# Substitutions in a minibinder against an HTH arsR-type domain-containing protein

The target is an HTH arsR-type domain-containing protein.

Target sequence: MDNKEIFNVFFREKPAMMLVELKNTKSEVYASSLAKTVDCTYSHVVKILQEMEKSGLVNFEKQGRLKLLTLTKTGSEIADHIDGIRMKL

Starting minibinder sequence: SRALRRLNRRMRRKLLRAHREKNRSMRKASRENDPHMAMDAGLEFNAVVTEIESALGDEISEDLRELIDELKGEAARKLDAFQAEMERLEQQ

Predicted complex (target, then binder):
Amino acid sequence: MDNKEIFNVFFREKPAMMLVELKNTKSEVYASSLAKTVDCTYSHVVKILQEMEKSGLVNFEKQGRLKLLTLTKTGSEIADHIDGIRMKL
Amino acid sequence: SRALRRLNRRMRRKLLRAHREKNRSMRKASRENDPHMAMDAGLEFNAVVTEIESALGDEISEDLRELIDELKGEAARKLDAFQAEMERLEQQ
Repeated sequence: MDNKEIFNVFFREKPAMMLVELKNTKSEVYASSLAKTVDCTYSHVVKILQEMEKSGLVNFEKQGRLKLLTLTKTGSEIADHIDGIRMKL
Repeated sequence: SRALRRLNRRMRRKLLRAHREKNRSMRKASRENDPHMAMDAGLEFNAVVTEIESALGDEISEDLRELIDELKGEAARKLDAFQAEMERLEQQ
């Protein structure tokens, strides 16, 4: 199994794209905005975000009636590693 | 056991309440064309499912597992239909 195959076992394309987008975006991010940016269905984004929150990679912060997405320290570090791995592939 | 059966029944009621709340929120989101509200409704429903799964672990009854799968599938389909409608409206 080469390094690309190992990456695919541990990192799925859409979750990885979402983490990198959250890291590189300078503005506040909502789930619907993220779905458009990474070209993903709403249901798939919701499922991925729930898994990321459970794993300690993102937080939801309620701002009035809306939930904002933020990276945790761990999520930000993983996003940096994904960018590093992606640049070497 | 009797306690486990009571817990399964309690969690089934919790699931059904969450399902109804999600549907109310989705209807409001549709009336207001509000994708943020729609996706938040999906996130809230999935959070309750996770609570149920954590409370019961491997002791979820077959009936409750089937209901969870059914209602999660319906929620996913409603979110994706909502997205398609929002995209249709953007093209006008």

Every structure and binding outcome here comes from computation, and none from measurement.

## Design 1: L43H+E44Q

L43H+E44Q is predicted to bind much worse than the parent, here the starting minibinder. On the parent's helix 2, L43 rests against target V46 and F60, and E44 forms a salt bridge with target K67. The variant has no reliable placement. A polar ring probably suits that hydrophobic patch poorly, though the lost charge may also contribute.

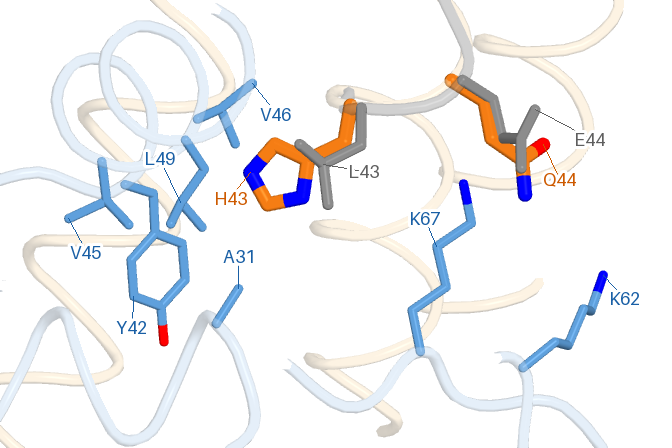
L43H+E44Q overlaid on the parent's pose near target V46, L49 and K67, with old side chains gray, new ones orange and target residues blue. Throughout, dashed lines are the polar contacts of just the one model drawn; the text follows the consensus of the predictions, so the two can differ.

## Design 2: D40N+E44D

With D40N+E44D, predicted binding is greatly reduced. In the parent, both helix 2 residues engage target K67, D40 through a hydrogen bond to its backbone and E44 through the salt bridge. With one acid neutralized and the other shortened, the binder shifts and neither replacement keeps a stable contact. This pair may help hold the helix in position.

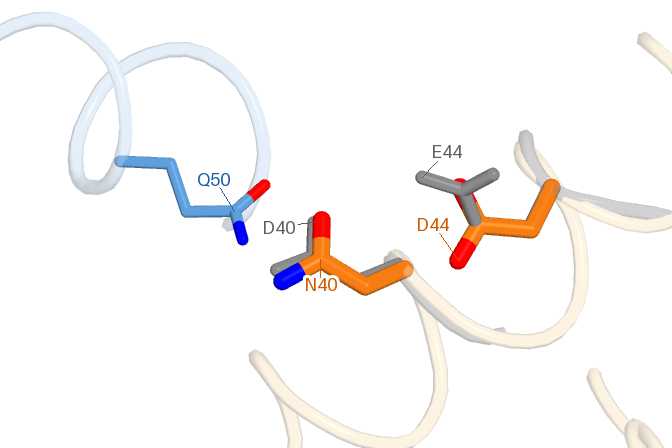
D40N+E44D near target Q50, with the parent overlaid on the new pose.

## Design 3: M39A+Q83S

M39A+Q83S reduces predicted binding. On binder helix 2, M39 spans target A31, S32, Y42 and V45, whereas alanine reaches only A31 and S32. On helix 3, serine loses Q83's hydrogen bonds to the backbone of target C40 and Y42. Both replacements seem too short, even though binder L79 gains contact with target Y42.

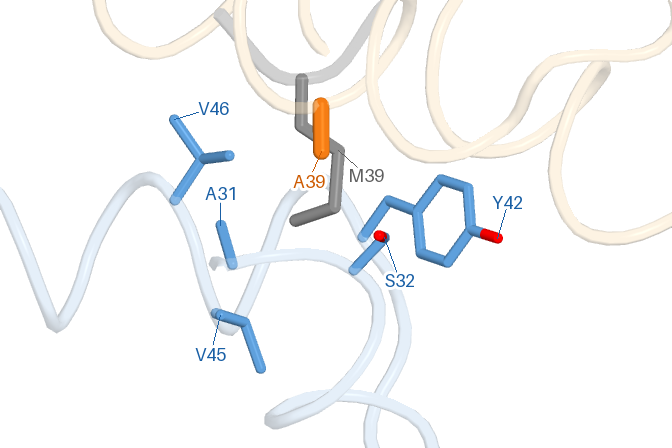
M39A beside target A31, S32, Y42 and V45.

## Design 4: Q83S+E90P

Q83S+E90P is predicted to bind worse. Binder S83 still touches target Y42, but the backbone hydrogen bonds and the contact with target T41 are gone. Further along helix 3, E90 only grazes target K36, and proline makes no lasting contact. Either the shorter reach of serine or proline's tendency to disrupt helices could be responsible.

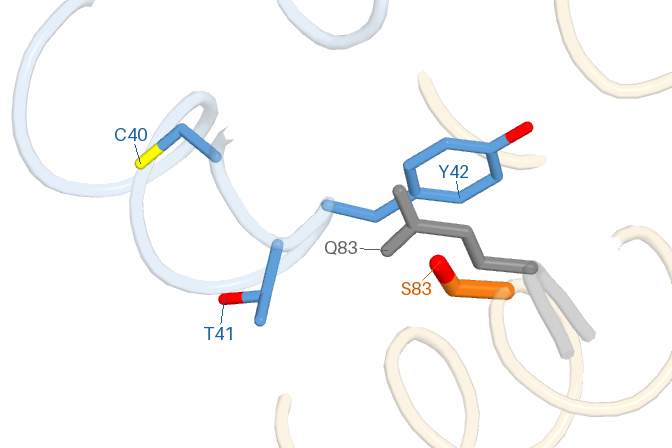
Q83S beside target C40, T41 and Y42.

## Design 5: L79T+D80Y

Predicted binding falls sharply with L79T+D80Y. On the parent's helix 3, L79 lies against target V46, while D80 hydrogen-bonds to the backbone and side chain of target S43. No dependable complex emerges for the variant. Threonine offers less hydrophobic surface, and tyrosine probably cannot reproduce the bonding of a compact carboxylate.

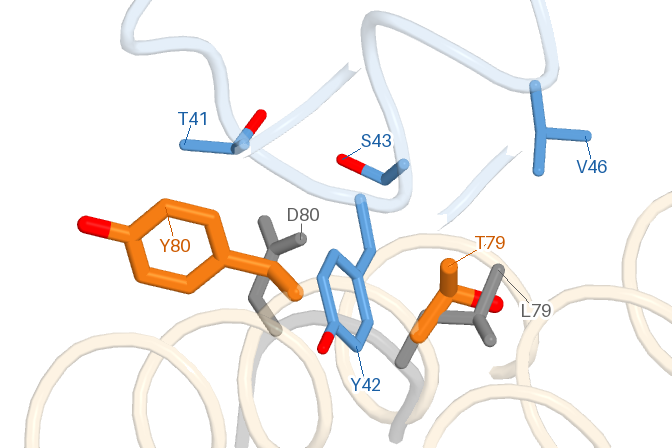
L79T+D80Y overlaid on the parent's pose near target Y42, S43 and V46.

## Design 6: M39F+D80S

M39F+D80S is predicted to bind far worse, and its position on the target is uncertain. A rigid ring may not fit where the binder's flexible M39 lies among target A31, S32, Y42 and V45. Serine, shorter and uncharged, may also fail to replace binder D80's hydrogen bonds to target S43.

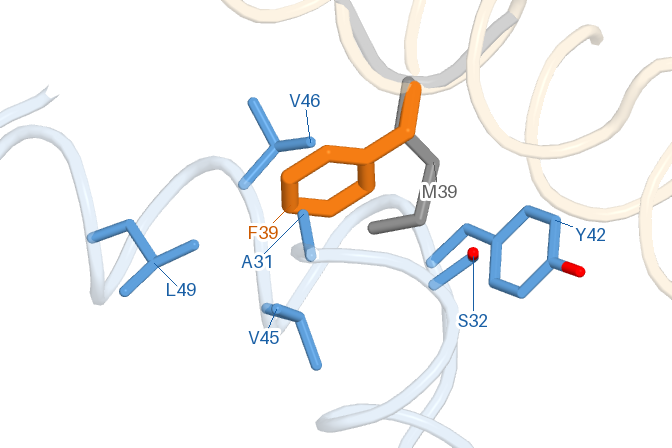
M39F overlaid on the parent's pose among target A31, S32, Y42 and V45.

## Design 7: H36Y+M39W+E44Y

For H36Y+M39W+E44Y, predicted binding is reduced. The binder adopts a different pose. Its residue 36 leaves target Y30, S32 and L66 for K62, R65 and K67, while its residue 44 leaves target K67 for S32, A35 and Y42. Binder W39 merely brushes target R65 and L66. The added aromatic bulk on helix 2 may be incompatible with the original fit.

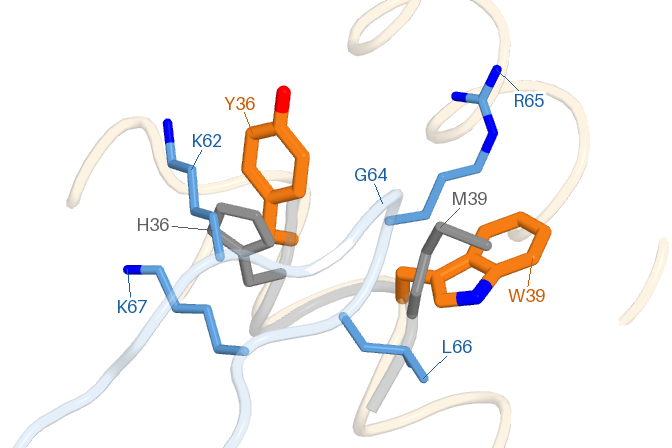
H36Y+M39W near target K62, R65, L66 and K67, with the parent overlaid on the new pose.

## Design 8: D40N+E44D+N46F

D40N+E44D+N46F is predicted to bind better and becomes the parent. On binder helix 2, N46 touches only target Q50, whereas phenylalanine also covers V46 and K47. Binder N40 now hydrogen-bonds to the backbone of target R65 instead of K67, and binder D44 keeps the salt bridge to target K67.

Only N46F separates this variant from design 2, so it accounts for the rescue. Its broader nonpolar contact plausibly steadies the helix where N40 and D44 can reach their partners. Whether those two substitutions help in themselves is unresolved.

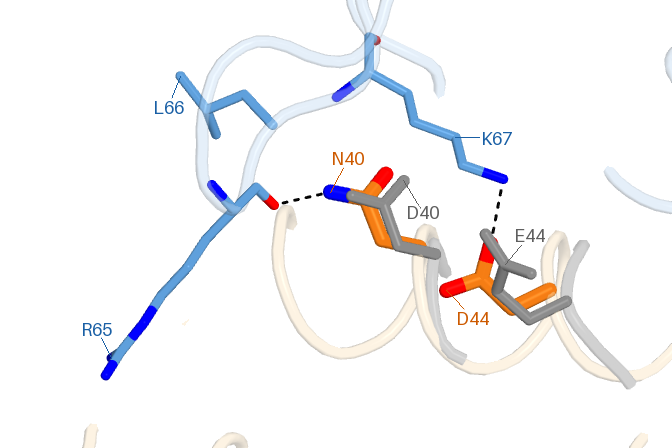
D40N+E44D beside target R65, L66 and K67.

## Design 9: F46Y+D80F

F46Y+D80F greatly reduces predicted binding relative to the new parent, leaving no trustworthy pose. Tyrosine adds a hydroxyl to the binder ring that covers target V46, K47 and Q50. Phenylalanine at binder position 80 has no side-chain group to hydrogen-bond with target S43. That loss is a plausible cause, but the effects are not separated.

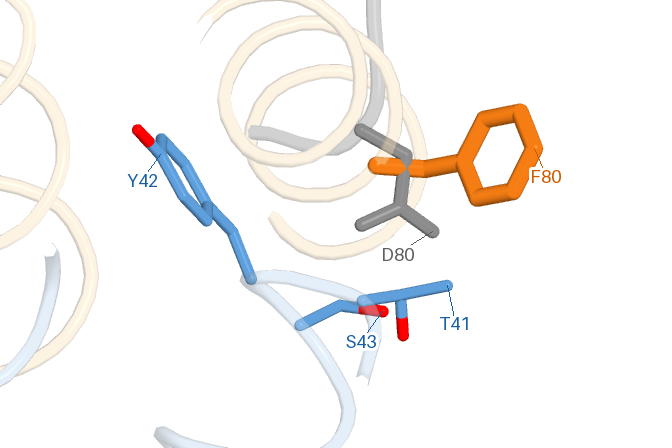
D80F overlaid on the parent's pose near target T41, Y42 and S43.

## Design 10: P35V+H36F+L79F

P35V+H36F+L79F is predicted to bind much worse. In the parent, P35 sits against target S32 and Y42, H36 hydrogen-bonds to target S32, and L79 meets target V46. The variant cannot be placed reliably. Phenylalanine cannot supply histidine's hydrogen bond, and the other substitutions may disturb the fit at the start of helix 2 and along helix 3.

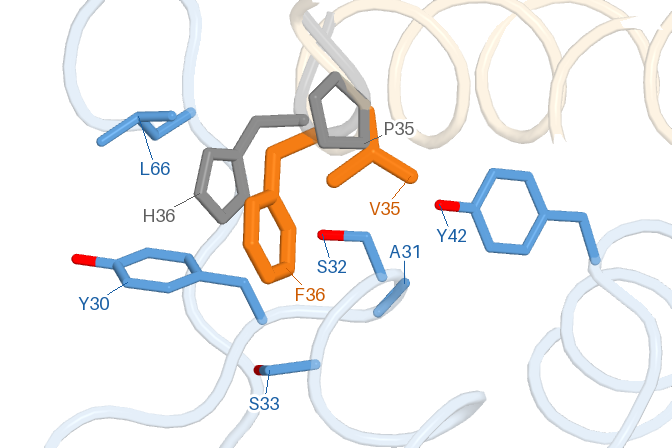
P35V+H36F overlaid on the parent's pose near target Y30, S32, Y42 and L66.

## Design 11: K28Q+T50G

Predicted binding is essentially unchanged by K28Q+T50G, so the parent stays. Glutamine removes a positive charge on binder helix 1 near target R65. On helix 2, glycine trades a marginal contact with target Q50 for one with K54. Any relief of repulsion may be small, or offset by glycine's weak preference for helices.

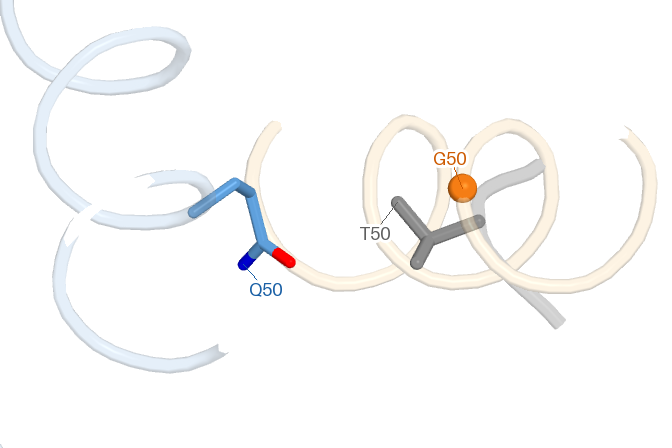
T50G beside target Q50.

## Design 12: D44N+F46H

With D44N+F46H, predicted binding is strongly reduced. Binder N44 makes a hydrogen bond to target K67 in place of the salt bridge, and binder H46 keeps target V46 and Q50 but loses K47. Binder P35 and N40 also lose contact with target S32 and K67, respectively. Weaker charge attraction and a more polar ring may together loosen helix 2.

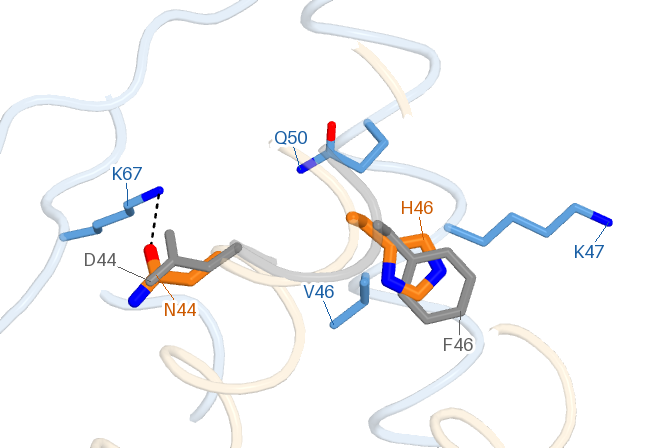
D44N+F46H beside target V46, K47, Q50 and K67.

## Design 13: P35Y+N40L+F82M

P35Y+N40L+F82M is predicted to bind far worse, with no convincing bound arrangement. Leucine lacks the amide that lets binder N40 hydrogen-bond to the backbone of target R65. Binder P35 and F82 both touch target Y42, from helices 2 and 3, so replacing them may also spoil the fit around that ring.

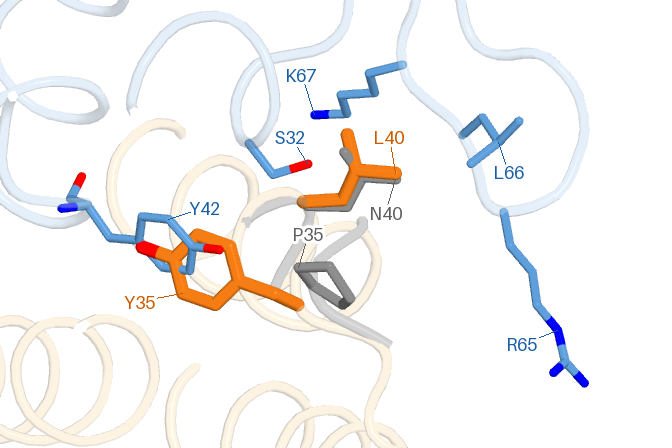
P35Y+N40L overlaid on the parent's pose near target S32, Y42, R65 and K67.

## Design 14: A76E+E90K

A76E+E90K brings a large drop in predicted binding. On the parent's helix 3, A76 lightly touches target S43 and K47, and E90 now forms a salt bridge with target K36. The variant's pose is unresolved. Glutamate may crowd the space around the small alanine, while lysine would replace an attraction with a repulsion.

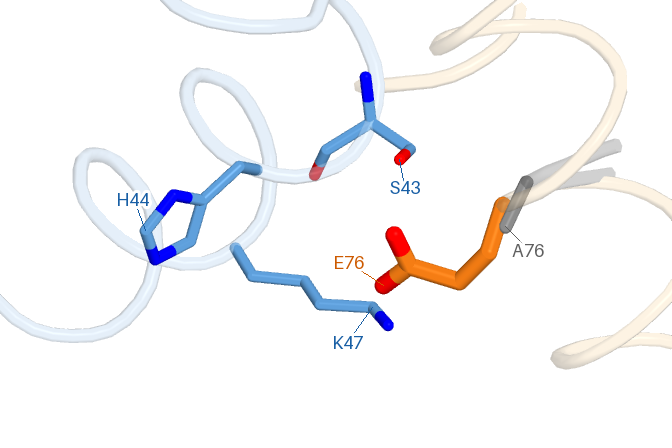
A76E overlaid on the parent's pose near target S43, H44 and K47.

## Design 15: L43Y+E90F

Predicted binding is much reduced for L43Y+E90F, which yields no dependable pose. The parent's L43 nestles against target V46, L49 and F60, a hydrophobic patch where tyrosine may be too large or too polar. Phenylalanine at binder position 90 also gives up the charge that pairs with target K36.

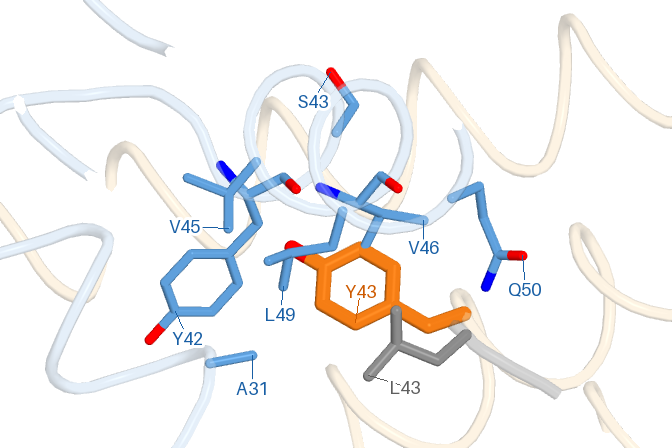
L43Y overlaid on the parent's pose near target V45, V46, L49 and Q50.

## Design 16: H36D+T50S

H36D+T50S improves predicted binding, and both substitutions pass into the parent. Binder D36 gives up histidine's contact with target Y30, keeps those with S32 and L66, and adds hydrogen bonds to the backbone of target A31 and S32. A short carboxylate is well suited to accepting bonds from backbone amides.

Further along helix 2, binder S50 hydrogen-bonds to target K54, where threonine only skimmed target Q50. The gains apparently outweigh losses elsewhere, including binder F82's contact with target Y42, but neither substitution can be credited alone.

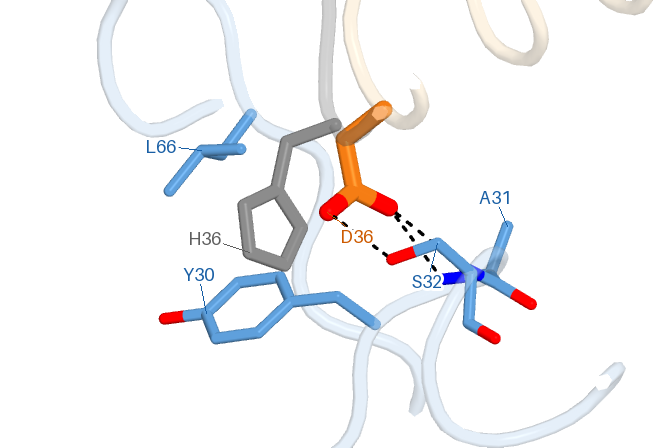
H36D beside target Y30, A31, S32 and L66.

## Design 17: E32I+D36E+D80N

E32I+D36E+D80N is predicted to bind much worse than the updated parent and has no reliable placement. Binder E32, on helix 1, has no persistent target contact to lose. The other substitutions look conservative, but glutamate may overshoot the backbone of target A31 and S32, and asparagine removes the charge facing target S43. These sites may demand precise geometry and chemistry.

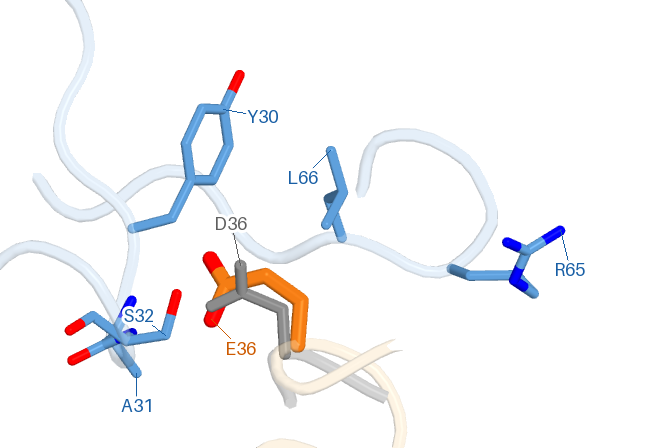
D36E overlaid on the parent's pose near target A31, S32 and L66.

## Design 18: M39D+F46L+D80T

With M39D+F46L+D80T, predicted binding drops steeply and no clear pose remains. Aspartate puts a charge where binder M39 lies against a largely nonpolar surface that includes target Y42, V45 and V46, which is probably costly. The binder also loses its ring against target V46 and its carboxylate at target S43, so the cause may be shared.

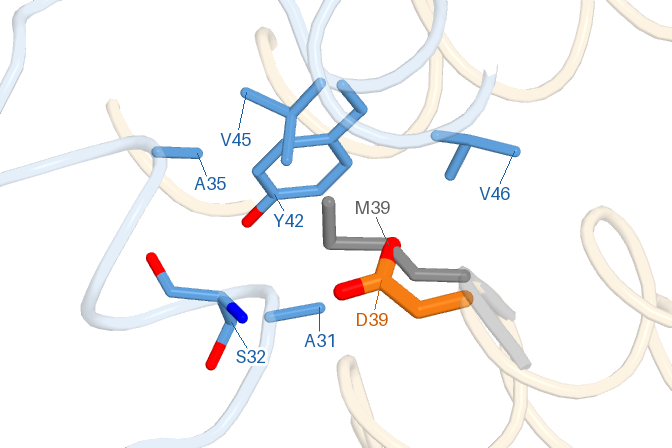
M39D overlaid on the parent's pose among target A31, Y42, V45 and V46.

## Design 19: P35I+M39V+N40D

P35I+M39V+N40D is predicted to bind worse. Binder I35 keeps target Y42 but loses S32, and binder V39 falls short of target V45 and V46. Binder D40 bonds to the backbone of target K67 instead of R65. Binder D36 also loses its hydrogen bonds to the backbone of target A31 and S32, suggesting that the start of helix 2 sits less snugly despite gains elsewhere.

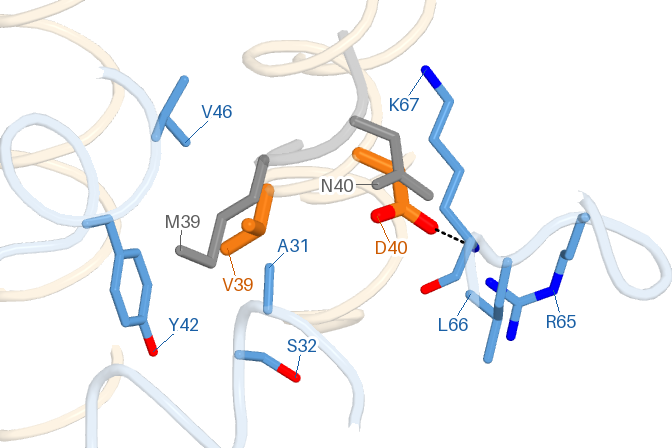
M39V+N40D near target A31, S32, Y42, R65 and K67.

## The final design and what the target favors

The best design overall is design 16, which carries H36D+D40N+E44D+N46F+T50S. It is predicted to bind better than the starting minibinder, and its interface is modelled with confidence.

Final sequence: SRALRRLNRRMRRKLLRAHREKNRSMRKASRENDPDMAMNAGLDFFAVVSEIESALGDEISEDLRELIDELKGEAARKLDAFQAEMERLEQQ

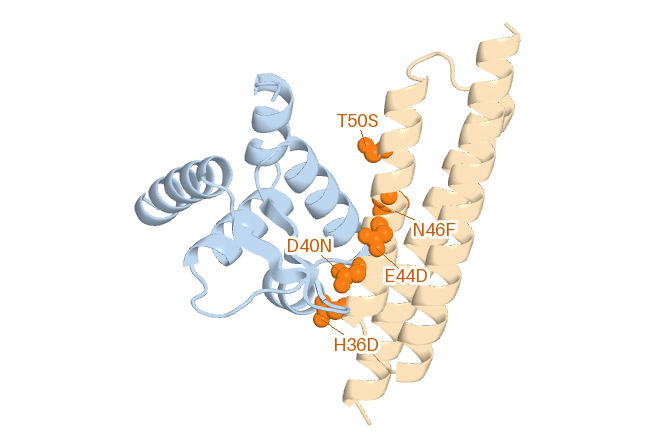
The whole final complex, with the target pale blue, the binder pale orange and side chains that differ from the start shown as orange spheres.

The predictions favor a hydrophobic center built from binder helices 2 and 3. Long, flexible M39 reaches from target A31 to V45 and V46, and binder L43 fits against target V46, L49 and F60. Binder F46, the only substitution whose benefit is isolated, joins L79 around target V46, while binder P35 rests on target Y42.

Around that center, they favor polar side chains that reach the target's backbone: binder D36 at target A31 and S32, binder N40 at target R65, binder D80 at target S43, and binder Q83 at target C40 and Y42. At the rim, the binder's acidic D34, D44 and E90 pair with target R65, K67 and K36, respectively, and its small S50 hydrogen-bonds to target K54.

The predictions disfavor designs that shorten, charge or enlarge binder M39, put polar rings at positions 43 or 46, lengthen D36, replace D80, shorten Q83, or remove the acids at 44 and 90. Each of these changes comes with other substitutions, so the individual preferences remain inferences.